Side-chain swaps in an antibody Fv modelled against a DUF982 protein

The target was a DUF982 domain-containing protein from Phyllobacterium, with the sequence: MDDVPFQSLVLRPARRGKPRHVSSVGQALAFLKNDWTHKQGPACLRAKLTCTGALEGHFSPVEARAAFLDALLDAGIRVEEGNTTFMETLTNTLRAVRE

The starting Fv, numbered sequentially along each chain, was: VH: EVQLVESGGGLIQPGGSLRLSCVVSGFTSDNFLDSWIRQAPGKGLEWVSVIISSRSTAYADSVKGRFTISRDSSQNTLYLQMNSLRAEDTAVYYCARYDDYGHAWGQGTLVTVSS VL: DIQMTQSPSPLSASVGDRVTITCQASQDIFKDLNWYQQKPGKAPKLLIHDATSLQAGVPSRFSGSGSGTDFTFTISSLQPEDIATYYCQQLSGIPFTFGGGTKVEIK

Predicted starting complex, target first:
């Protein structure tokens, strides 16, 4: 299944480490499966299932992002909404003109 | 501790419809997801459907387009609307809730689809 | 669909024996695997979630291990009340498929 973009989230780990940008359902799912260091619970499971379902076309990426955000907040992970950078904005504008 | 009780099973002819209900009682967290699982007589378990939210539902291919999972506004009753029933839908149907306290299953309700 | 191959089935053992049941997934499912116990005429009961995590209230003789494609469920010392059919289930991709089950019987 192809990855599905969504409006960026910036994750700030509790311990030392660089902020992590998550801007797609695939990146969110990878974080939940590979980088999750908190207790597994219903919020984390819901996020994994919703992200998986979104990649398979069963759920919307908006719902996947919301479920991912809920899991992050439940775990106490600091989250900020990311902004599109100048280069990302320019790239998206050029893509939209060509389509 | 959460408890689930299914109802609405019975004998139905092929092509018919049934609506299964699952009443959830006891303490449950705000974080949960609900599922239907079925087991044909003498066979293994088969996942049927999940409802993660009012907008996030999924189905096994064998039931997609015929079955609809939903919950009432209180979130204490889970439903499975089953249309266009076939002989291969004959099974015990279980509902289940996964919440912060665990993953609880009901005792099941039998659906028999037979001429 | 992700295929779950469960073995052995069936399985006979004596009280006190170490019982081992395996599940193999047709693709990487990470740790997204649950183990259930189903006694005759009863609903399934979750024993192990996330491949290795023991559900609260489940006796410590039950354990799970593995990740990726190969998973193992172990009863360290079989008790008479452990007569049941055991199922694995993957939760990595829709549909959330179960293994075929392993019926554990006492010799």
């Amino acid at each position: 299944m192809d990855d599905v973009p969504f409006q960026s989230l910036v994750l700030r780990p509790a311990r030392r480490g660089k902020p992590r940008h998550v801007s797609s359902v695939g990146q969110a799912l990878a974080f939940l499966k590979n980088d999750w260091t908190h207790k597994q619970g219903p919020a984390c499971l819901r996020a994994k299932l919703t992200c998986t379902g979104a990649l398979e076309g069963h759920f919307s990426p908006v719902e996947a992002r919301a479920a991912f955000l809920d899991a992050l907040l439940d775990a106490g992970i600091r989250v900020e909404e990311g902004n599109t950078t100048f280069m990302e904005t320019l790239t998206n504008t050029l893509r939209a003109v060509r389509e | 501790e959460v408890q689930l009780v299914e109802s609405g099973g019975g004998l139905i002819q092929p092509g018919g419809s049934l609506r299964l209900s699952c009443v959830v009682s006891g303490f449950t967290s705000d974080n949960f997801l609900d599922s239907w699982i079925r087991q044909a007589p003498g066979k293994g378990l088969e996942w049927v459907s999940v409802i993660i939210s009012s907008r996030s539902t999924a189905y096994a291919d064998s039931v997609k387009g015929r079955f609809t999972i939903s919950r009432d506004s209180s979130q204490n009753t889970l439903y499975l609307q089953m249309n266009s029933l076939r002989a291969e839908d004959t099974a015990v149907y279980y509902c289940a809730r996964y919440d912060d306290y665990g993953h609880a299953w009901g005792q099941g309700t039998l659906v028999t689809v037979s001429s | 669909d992700i295929q779950m191959t469960q073995s052995p089935s069936p399985l006979s053992a004596s009280v006190g024996d170490r019982v081992t049941i395996t599940c193999q997934a047709s693709q990487d499912i990470f740790k997204d695997l649950n183990w259930y116990q189903q006694k005759p005429g009863k609903a399934p009961k979750l024993l192990i979630h996330d491949a290795t995590s023991l559900q609260a209230g489940v006796p410590s003789r039950f354990s799970g291990s593995g990740s990726g494609t190969d998973f193992t469920f172990t009863i360290s010392s079989l008790q008479p009340e452990d007569i049941a059919t055991y199922y694995c289930q993957q939760l990595s991709g829709i549909p959330f498929t179960f293994g075929g089950g392993t019926k554990v019987e006492i010799k």

All structures and binding outcomes described here were computational predictions, and none was measured.

The first design, VH I52L + VH Y98F + VH D99E + VL D32G, ranked far worse than the start. In the starting Fv, VH Ile52 lay against target Phe59, VH Tyr98 covered target Pro42 and Leu45, and VH Asp99 grazed that proline. VL Asp32 formed salt bridges with target Lys33 and Lys48. The variant could not be placed reliably on the target. Losing the salt bridges was a plausible cause, although the four swaps could not be separated.

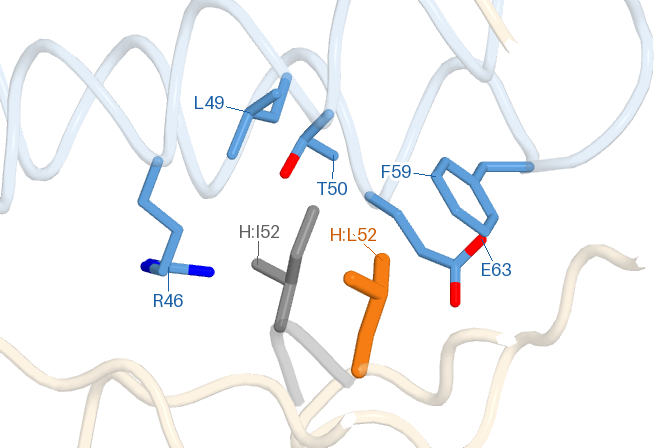
VH I52L near target Arg46, Leu49, Thr50, Phe59 and Glu63, with the old side chain in gray, the new one in orange and target residues in blue. Here and below, any dashes link polar atoms that lie close in one sampled model; some don't hold up in repeat predictions, and the text doesn't count them.

VH F32L left the ranking essentially unchanged. The phenylalanine had only brushed target Arg46, whereas the leucine made a backbone hydrogen bond to it. Such a bond requires no particular side chain, and the ring appeared to contribute little. The starting Fv remained the current lead.

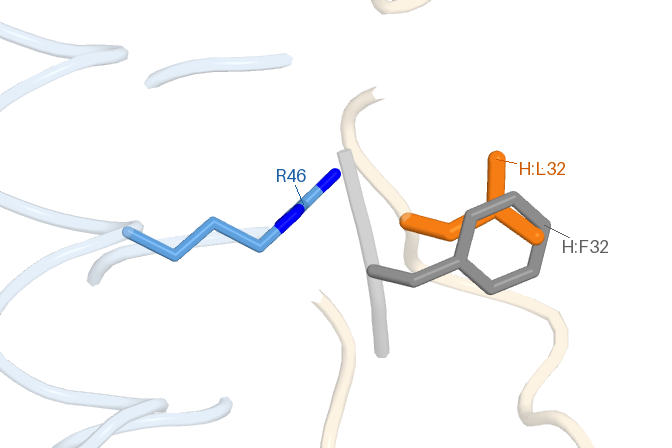
VH F32L beside target Arg46, with the old binder superimposed on the new pose.

VH A58T + VL D32L was predicted to impair binding severely. VH Ala58 had rested on target Phe59, and VL Asp32 had paired with the two target lysines, but no dependable complex emerged after the swaps. Leucine resembles aspartate in shape but cannot form a salt bridge, and threonine might have crowded the phenylalanine. Either could have contributed.

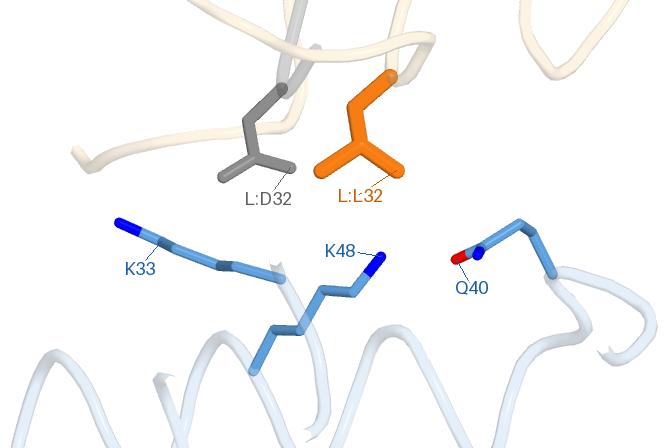
VL D32L with target Lys33, Gln40 and Lys48.

VL D32Y alone ranked far worse than the starting Fv. The salt bridges to target Lys33 and Lys48 gave way to a model with no well-defined binding mode. Here the loss could be assigned to one position, suggesting that a bulky, neutral ring was a poor substitute for a compact carboxylate beside these lysines.

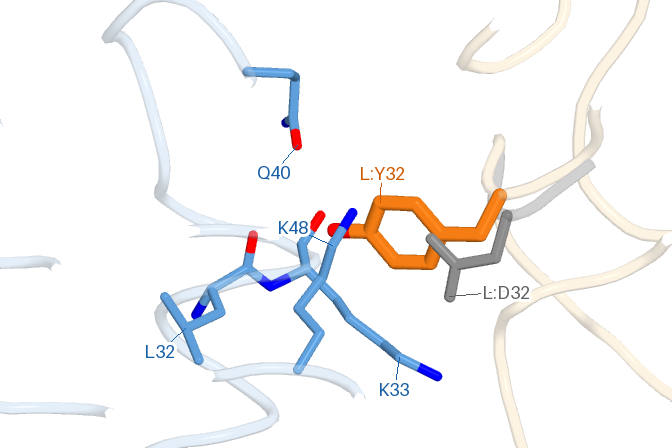
VL D32Y overlaid on the earlier design's pose, among target Leu32, Lys33, Gln40 and Lys48.

VH Y98V + VL G93R was predicted to improve binding. Where VH Tyr98 had packed against target Pro42 and Leu45, the smaller valine made only light contact with those residues and target Arg46. VL Arg93, like the glycine before it, skimmed target Thr52 and Glu56. The contacts did not explain the gain, though relief of crowding or a longer-range attraction to the glutamate was conceivable. Both swaps were carried forward in the current lead.

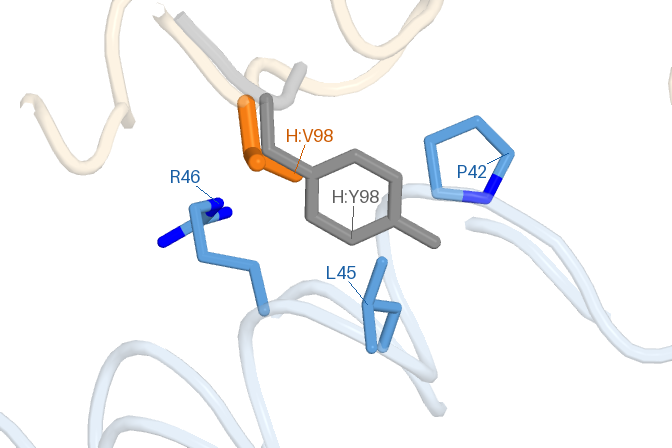
VH Y98V near target Pro42, Leu45 and Arg46, with the old binder superimposed on the new pose.

The next design, VH F32L + VH R55L + VL F30L + VL I94E, was far inferior by the score. VH Phe32 and Arg55 had been marginal neighbours of target Arg46 and His58, respectively. The VL residues were more engaged: Phe30 lay against target Lys33, while Ile94 packed on target His58 and Phe59 and made a backbone hydrogen bond to target Glu56. No reliable pose was obtained afterwards. Placing a carboxylate near that glutamate, at the expense of hydrophobic packing, was one possible cause.

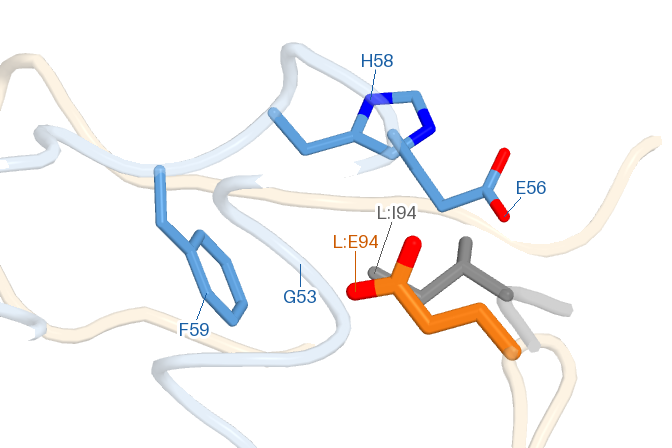
VL I94E with target Gly53, Glu56, His58 and Phe59.

VH I52L on its own ranked better and became part of the current lead. The isoleucine had packed against target Thr50, Phe59 and Glu63, and leucine retained the last two. Nearby, VH Ser54 gained packing and a hydrogen bond with target Glu63, and VH Asn31 bonded to target Asp70. In exchange, VH Leu33 left target Arg46, and VH Ser53 and Ser56 lost their respective hydrogen bonds to target Glu63 and the backbone of target Ser60. Moving the side-chain branch away from the backbone may have let the loop settle more favourably.

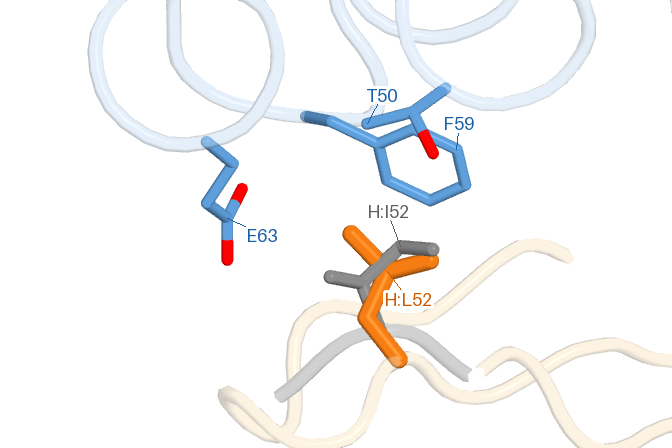
VH I52L beside target Thr50, Phe59 and Glu63.

VH S54N + VL H49T ranked worse than the current lead. VH Asn54 preserved the serine's hydrogen bond and packing with target Glu63. In the framework, VL His49 had packed against target Gln40, whereas the shorter threonine scarcely reached it or target Leu45. New contacts from VH Leu33 to target Arg46 and from VL Ser53 to target Gln40 did not compensate. The lost histidine packing offered an explanation, but was not tested separately.

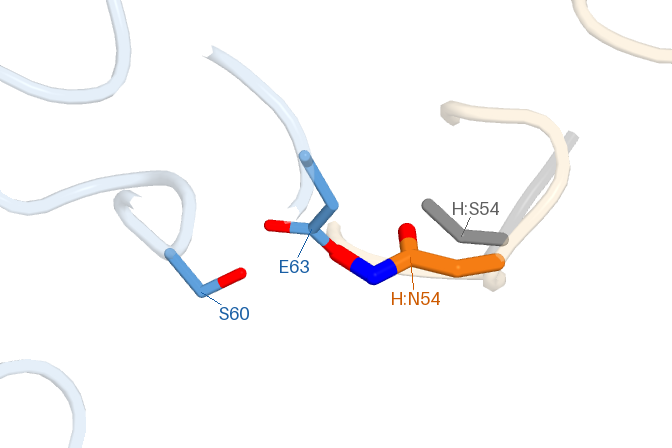
VH S54N next to target Ser60 and Glu63.

VH F32E + VH S54K + VH V98W + VL H49T was predicted to be highly damaging. VH Glu32 gained a backbone hydrogen bond to target Arg46, but VH Lys54 lost the hold on target Glu63 despite its complementary charge, and VL Thr49 lost target Gln40. VH Val98, which packed on target Leu45 and Arg46 in the current lead, became a tryptophan covering target Gly41, Pro42 and Leu45. The Fv shifted, separating VH Leu33 from target Leu49 and VH Asn31 from target Asp70. The large indole may have helped to displace it.

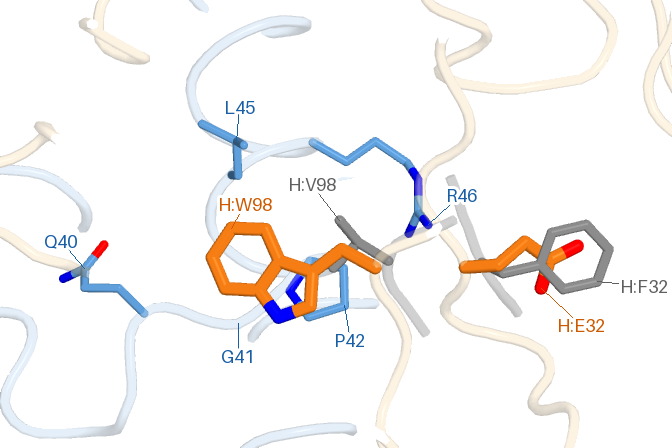
VH V98W + VH F32E near target Gln40, Gly41, Pro42, Leu45 and Arg46, with the old binder overlaid on the new pose.

VH Y101F + VL D50E + VL S53D + VL R93H ranked far worse. VL Glu50 kept the aspartate's salt bridge to target Lys48 and its packing on target Gln40. VH Phe101 and VL Asp53 stayed at the fringes of target Pro42 and Gln40, respectively, and VL His93 even added packing and a hydrogen bond with target Glu56. These local contacts did not account for the decline. Packing lost elsewhere may have mattered, since VH Val98 withdrew from target Leu45 and Arg46, and VH Asp100 from target Ala43.

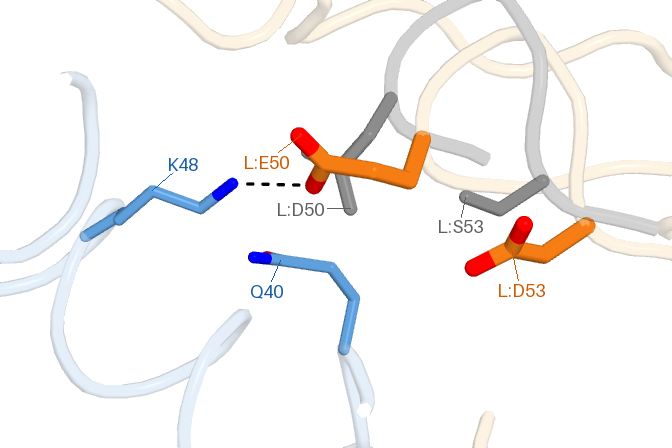
VL D50E + VL S53D with target Gln40 and Lys48.

VL I94Y was predicted to be tolerated, with no clear change in rank. In the current lead, the isoleucine packed on target His58 and made a backbone hydrogen bond to target Glu56. Tyrosine kept both, spread across target Thr52, Gly53, Glu56 and Phe59, and hydrogen-bonded to the backbone of target Leu49. VH Val50, however, lost contact with target Phe59. The broader footprint brought no evident advantage by itself, and the current lead stayed as it was.

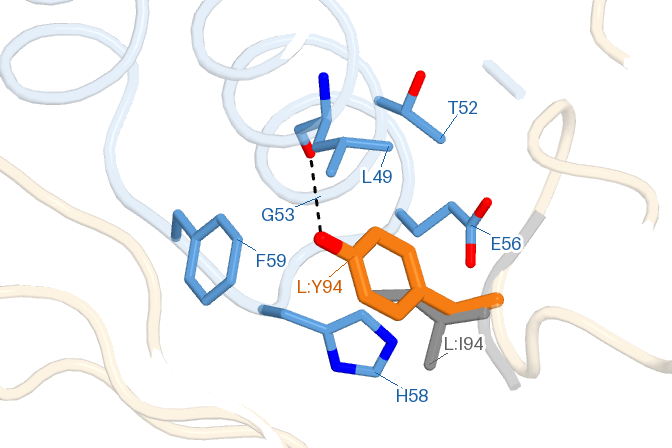
VL I94Y among target Leu49, Thr52, Gly53, Glu56, His58 and Phe59.

With VL R93K, the design ranked about level with the current lead. Arginine had made glancing contact with target Met1, Thr52 and Glu56, and lysine did the same with the last two. The two basic side chains seemed interchangeable at this peripheral site, and arginine was retained.

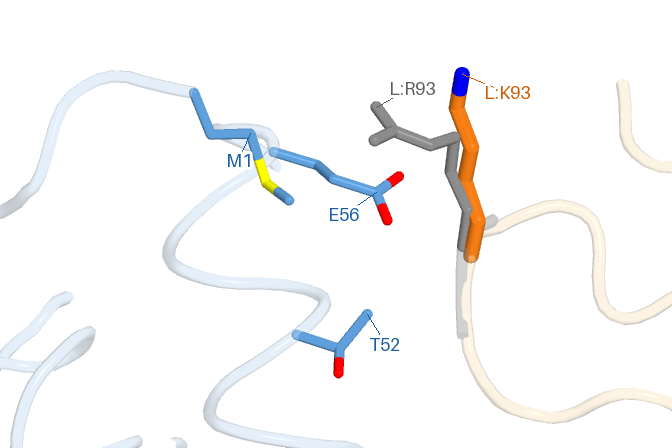
VL R93K near target Met1, Thr52 and Glu56.

VH L33F + VH D100W + VL D32Y + VL F96S was predicted to impair binding greatly. VH Leu33 and VL Phe96 had both packed against target Leu49, and VL Asp32 had paired with target Lys33. VH Asp100 had contacted target Ala43 and formed a salt bridge with target Arg46, though close to the like charge of target Asp70. The variant had no credible docked arrangement. It removed two salt bridges and altered a hydrophobic patch, although VL D32Y might have sufficed, given its earlier result alone.

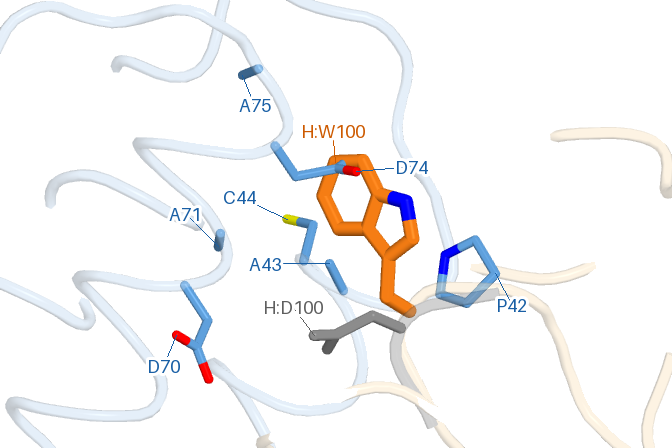
VH D100W superimposed on the earlier design's pose, near target Pro42, Ala43, Asp70 and Asp74.

VL D50S made no appreciable difference to the ranking and was not kept. Aspartate had packed on target Gln40 and formed a salt bridge with target Lys48, while serine hydrogen-bonded to both. VL His49 also gained a bond to the backbone of target Gln40 and packing on target Leu45, and VH Asn31 gained a backbone bond to target Arg46. Neutral polar contacts could apparently stand in for this particular charge pair.

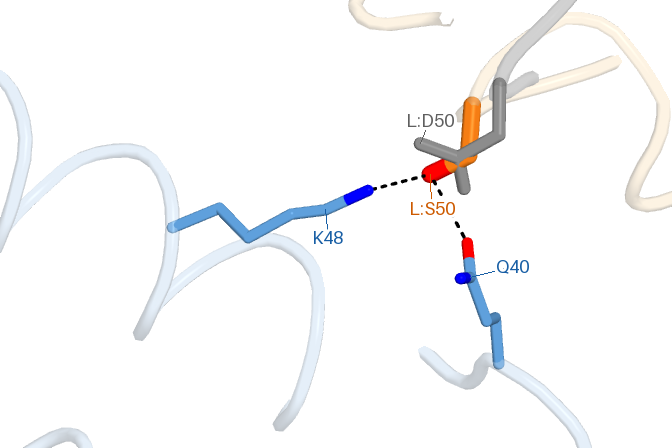
VL D50S beside target Gln40 and Lys48.

VH F32W + VH S54L + VH G102A + VL F30N proved far inferior by the score. VH Trp32 acquired a backbone hydrogen bond to target Arg46, but VH Leu54, lacking a hydroxyl, lost target Glu63. VH Ala102 gave up a faint contact with target Pro42, and VL Asn30 only brushed target Lys33, where phenylalanine had packed. The Fv moved, with VH Leu33 exchanging target Leu49 for Leu45. Losing a polar contact and aromatic packing together plausibly contributed.

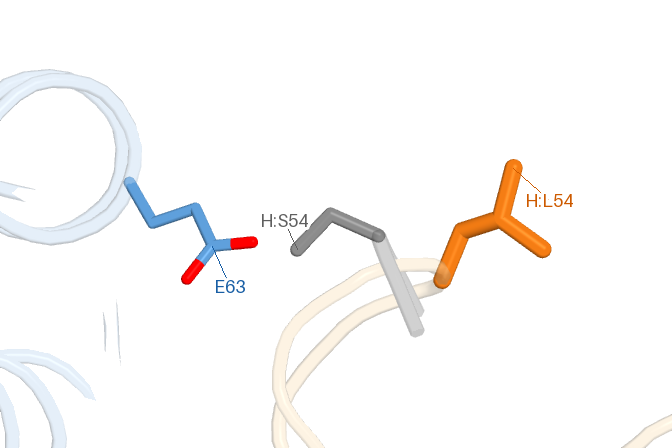
VH S54L with target Glu63.

VH S53T + VH T57I + VL S92A + VL I94Y was predicted to be advantageous, and all four swaps entered the current lead. VL Tyr94 again reached beyond the isoleucine's contacts, covering target Thr52, Gly53, Glu56, His58 and Phe59 and bonding to the backbone of target Leu49. The other sites were peripheral: VH Thr53 newly grazed target Arg46, VH Ile57 kept a light contact with target Phe59 but not His58, and VL Ala92 stayed near target Thr52 and Glu56 while leaving Lys33. The pose shifted, and VH Asn31 traded target Asp70 for packing on target Pro42 and Ala43 and a hydrogen bond to target Arg46. Because the tyrosine alone had been neutral, the gain presumably needed at least one accompanying swap.

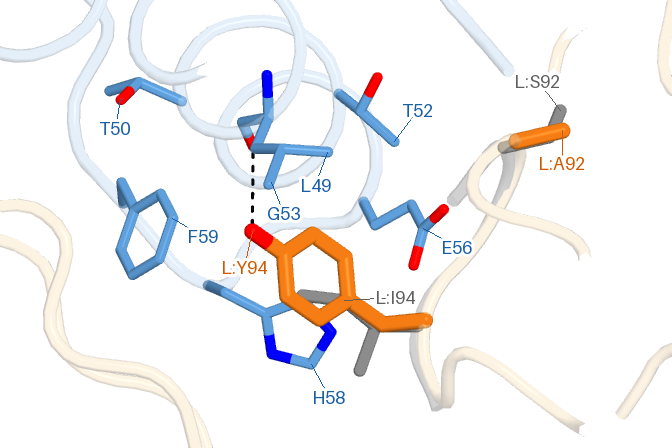
VL I94Y + VL S92A among target Leu49, Thr52, Gly53, Glu56, His58 and Phe59.

VH F32Y + VH S56Y + VL D32N + VL D50S ranked far worse. Beforehand, VH Phe32 made a backbone hydrogen bond to target Arg46, VH Ser56 lay against target Phe59, and VL Asp32 and Asp50 paired with target Lys33 and Lys48, respectively. Afterwards, the position of the Fv was uncertain. Neutralising both aspartates was a likely factor, though tyrosine might also have been too large for VH position 56.

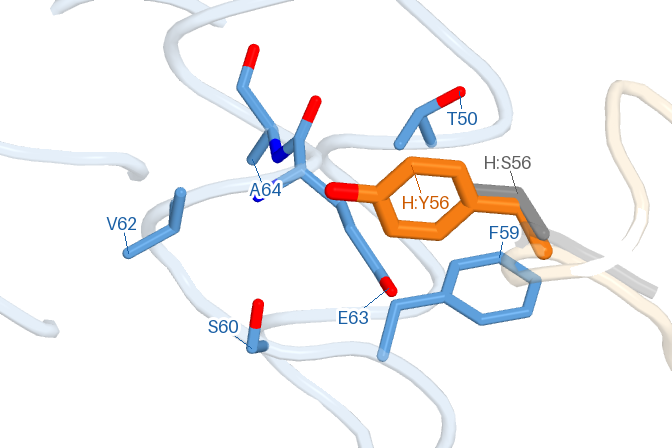
VH S56Y overlaid on the earlier design's pose, near target Thr50, Phe59, Ser60 and Glu63.

VL D32V was predicted to be severely damaging. Valine could not reproduce the aspartate's salt bridge to target Lys33, and no trustworthy complex was modelled. Since a small hydrophobic residue failed as the large tyrosine had, the missing carboxylate seemed a better explanation than bulk alone.

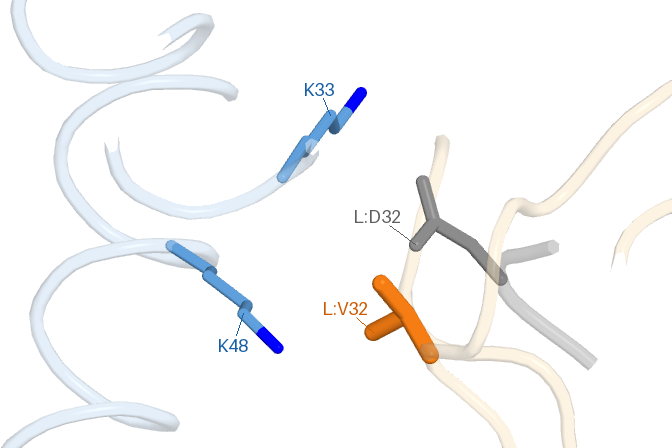
VL D32V with target Lys33 and Lys48.

The best design overall carried VH I52L + VH S53T + VH T57I + VH Y98V + VL S92A + VL G93R + VL I94Y. It ranked far better than the start, and its interface was predicted with confidence.

Its sequence was: VH: EVQLVESGGGLIQPGGSLRLSCVVSGFTSDNFLDSWIRQAPGKGLEWVSVILTSRSIAYADSVKGRFTISRDSSQNTLYLQMNSLRAEDTAVYYCARVDDYGHAWGQGTLVTVSS VL: DIQMTQSPSPLSASVGDRVTITCQASQDIFKDLNWYQQKPGKAPKLLIHDATSLQAGVPSRFSGSGSGTDFTFTISSLQPEDIATYYCQQLARYPFTFGGGTKVEIK

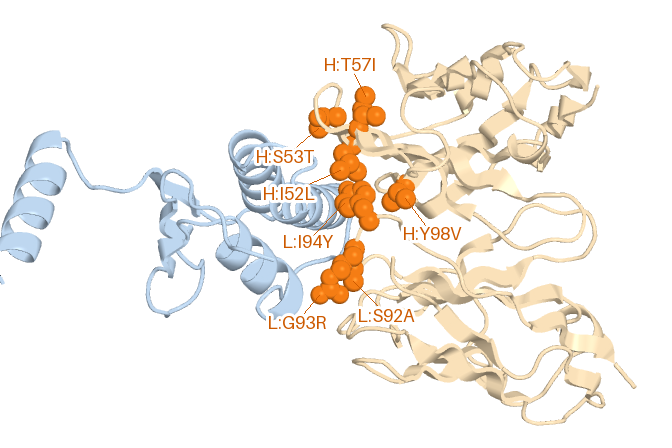
The whole final complex, with the target in pale blue, the binder in pale orange and side chains that differ from the start as orange spheres.

Taken together, the predictions most clearly favoured aspartate at VL position 32, facing target Lys33, since every design that replaced it ranked far worse. VL position 50, facing target Lys48, accepted either aspartate or a hydrogen-bonding serine. Beside these polar sites, the best design kept the rings of VL Phe30 on target Lys33, VL His49 on target Gln40 and VL Phe96 on target Leu49. VL Tyr94 spanned the surface around target Glu56 and His58, although it ranked ahead of isoleucine only in combination with other swaps.

In VH, the predictions favoured leucine at position 52, which finally packed against target Arg46, Leu49, Thr50 and Phe59. The best design also placed aliphatic VH Leu33 and Val98 on target Leu45, small VH Ser56 and Ala58 on target Phe59, and polar VH Asn31 at target Arg46. The results argued against replacing VH Ser54, shortening VL Phe30 or His49, introducing an acid at VL position 94, or adding tryptophan at VH position 98 or 100, although each of these cautions rested on designs with several swaps.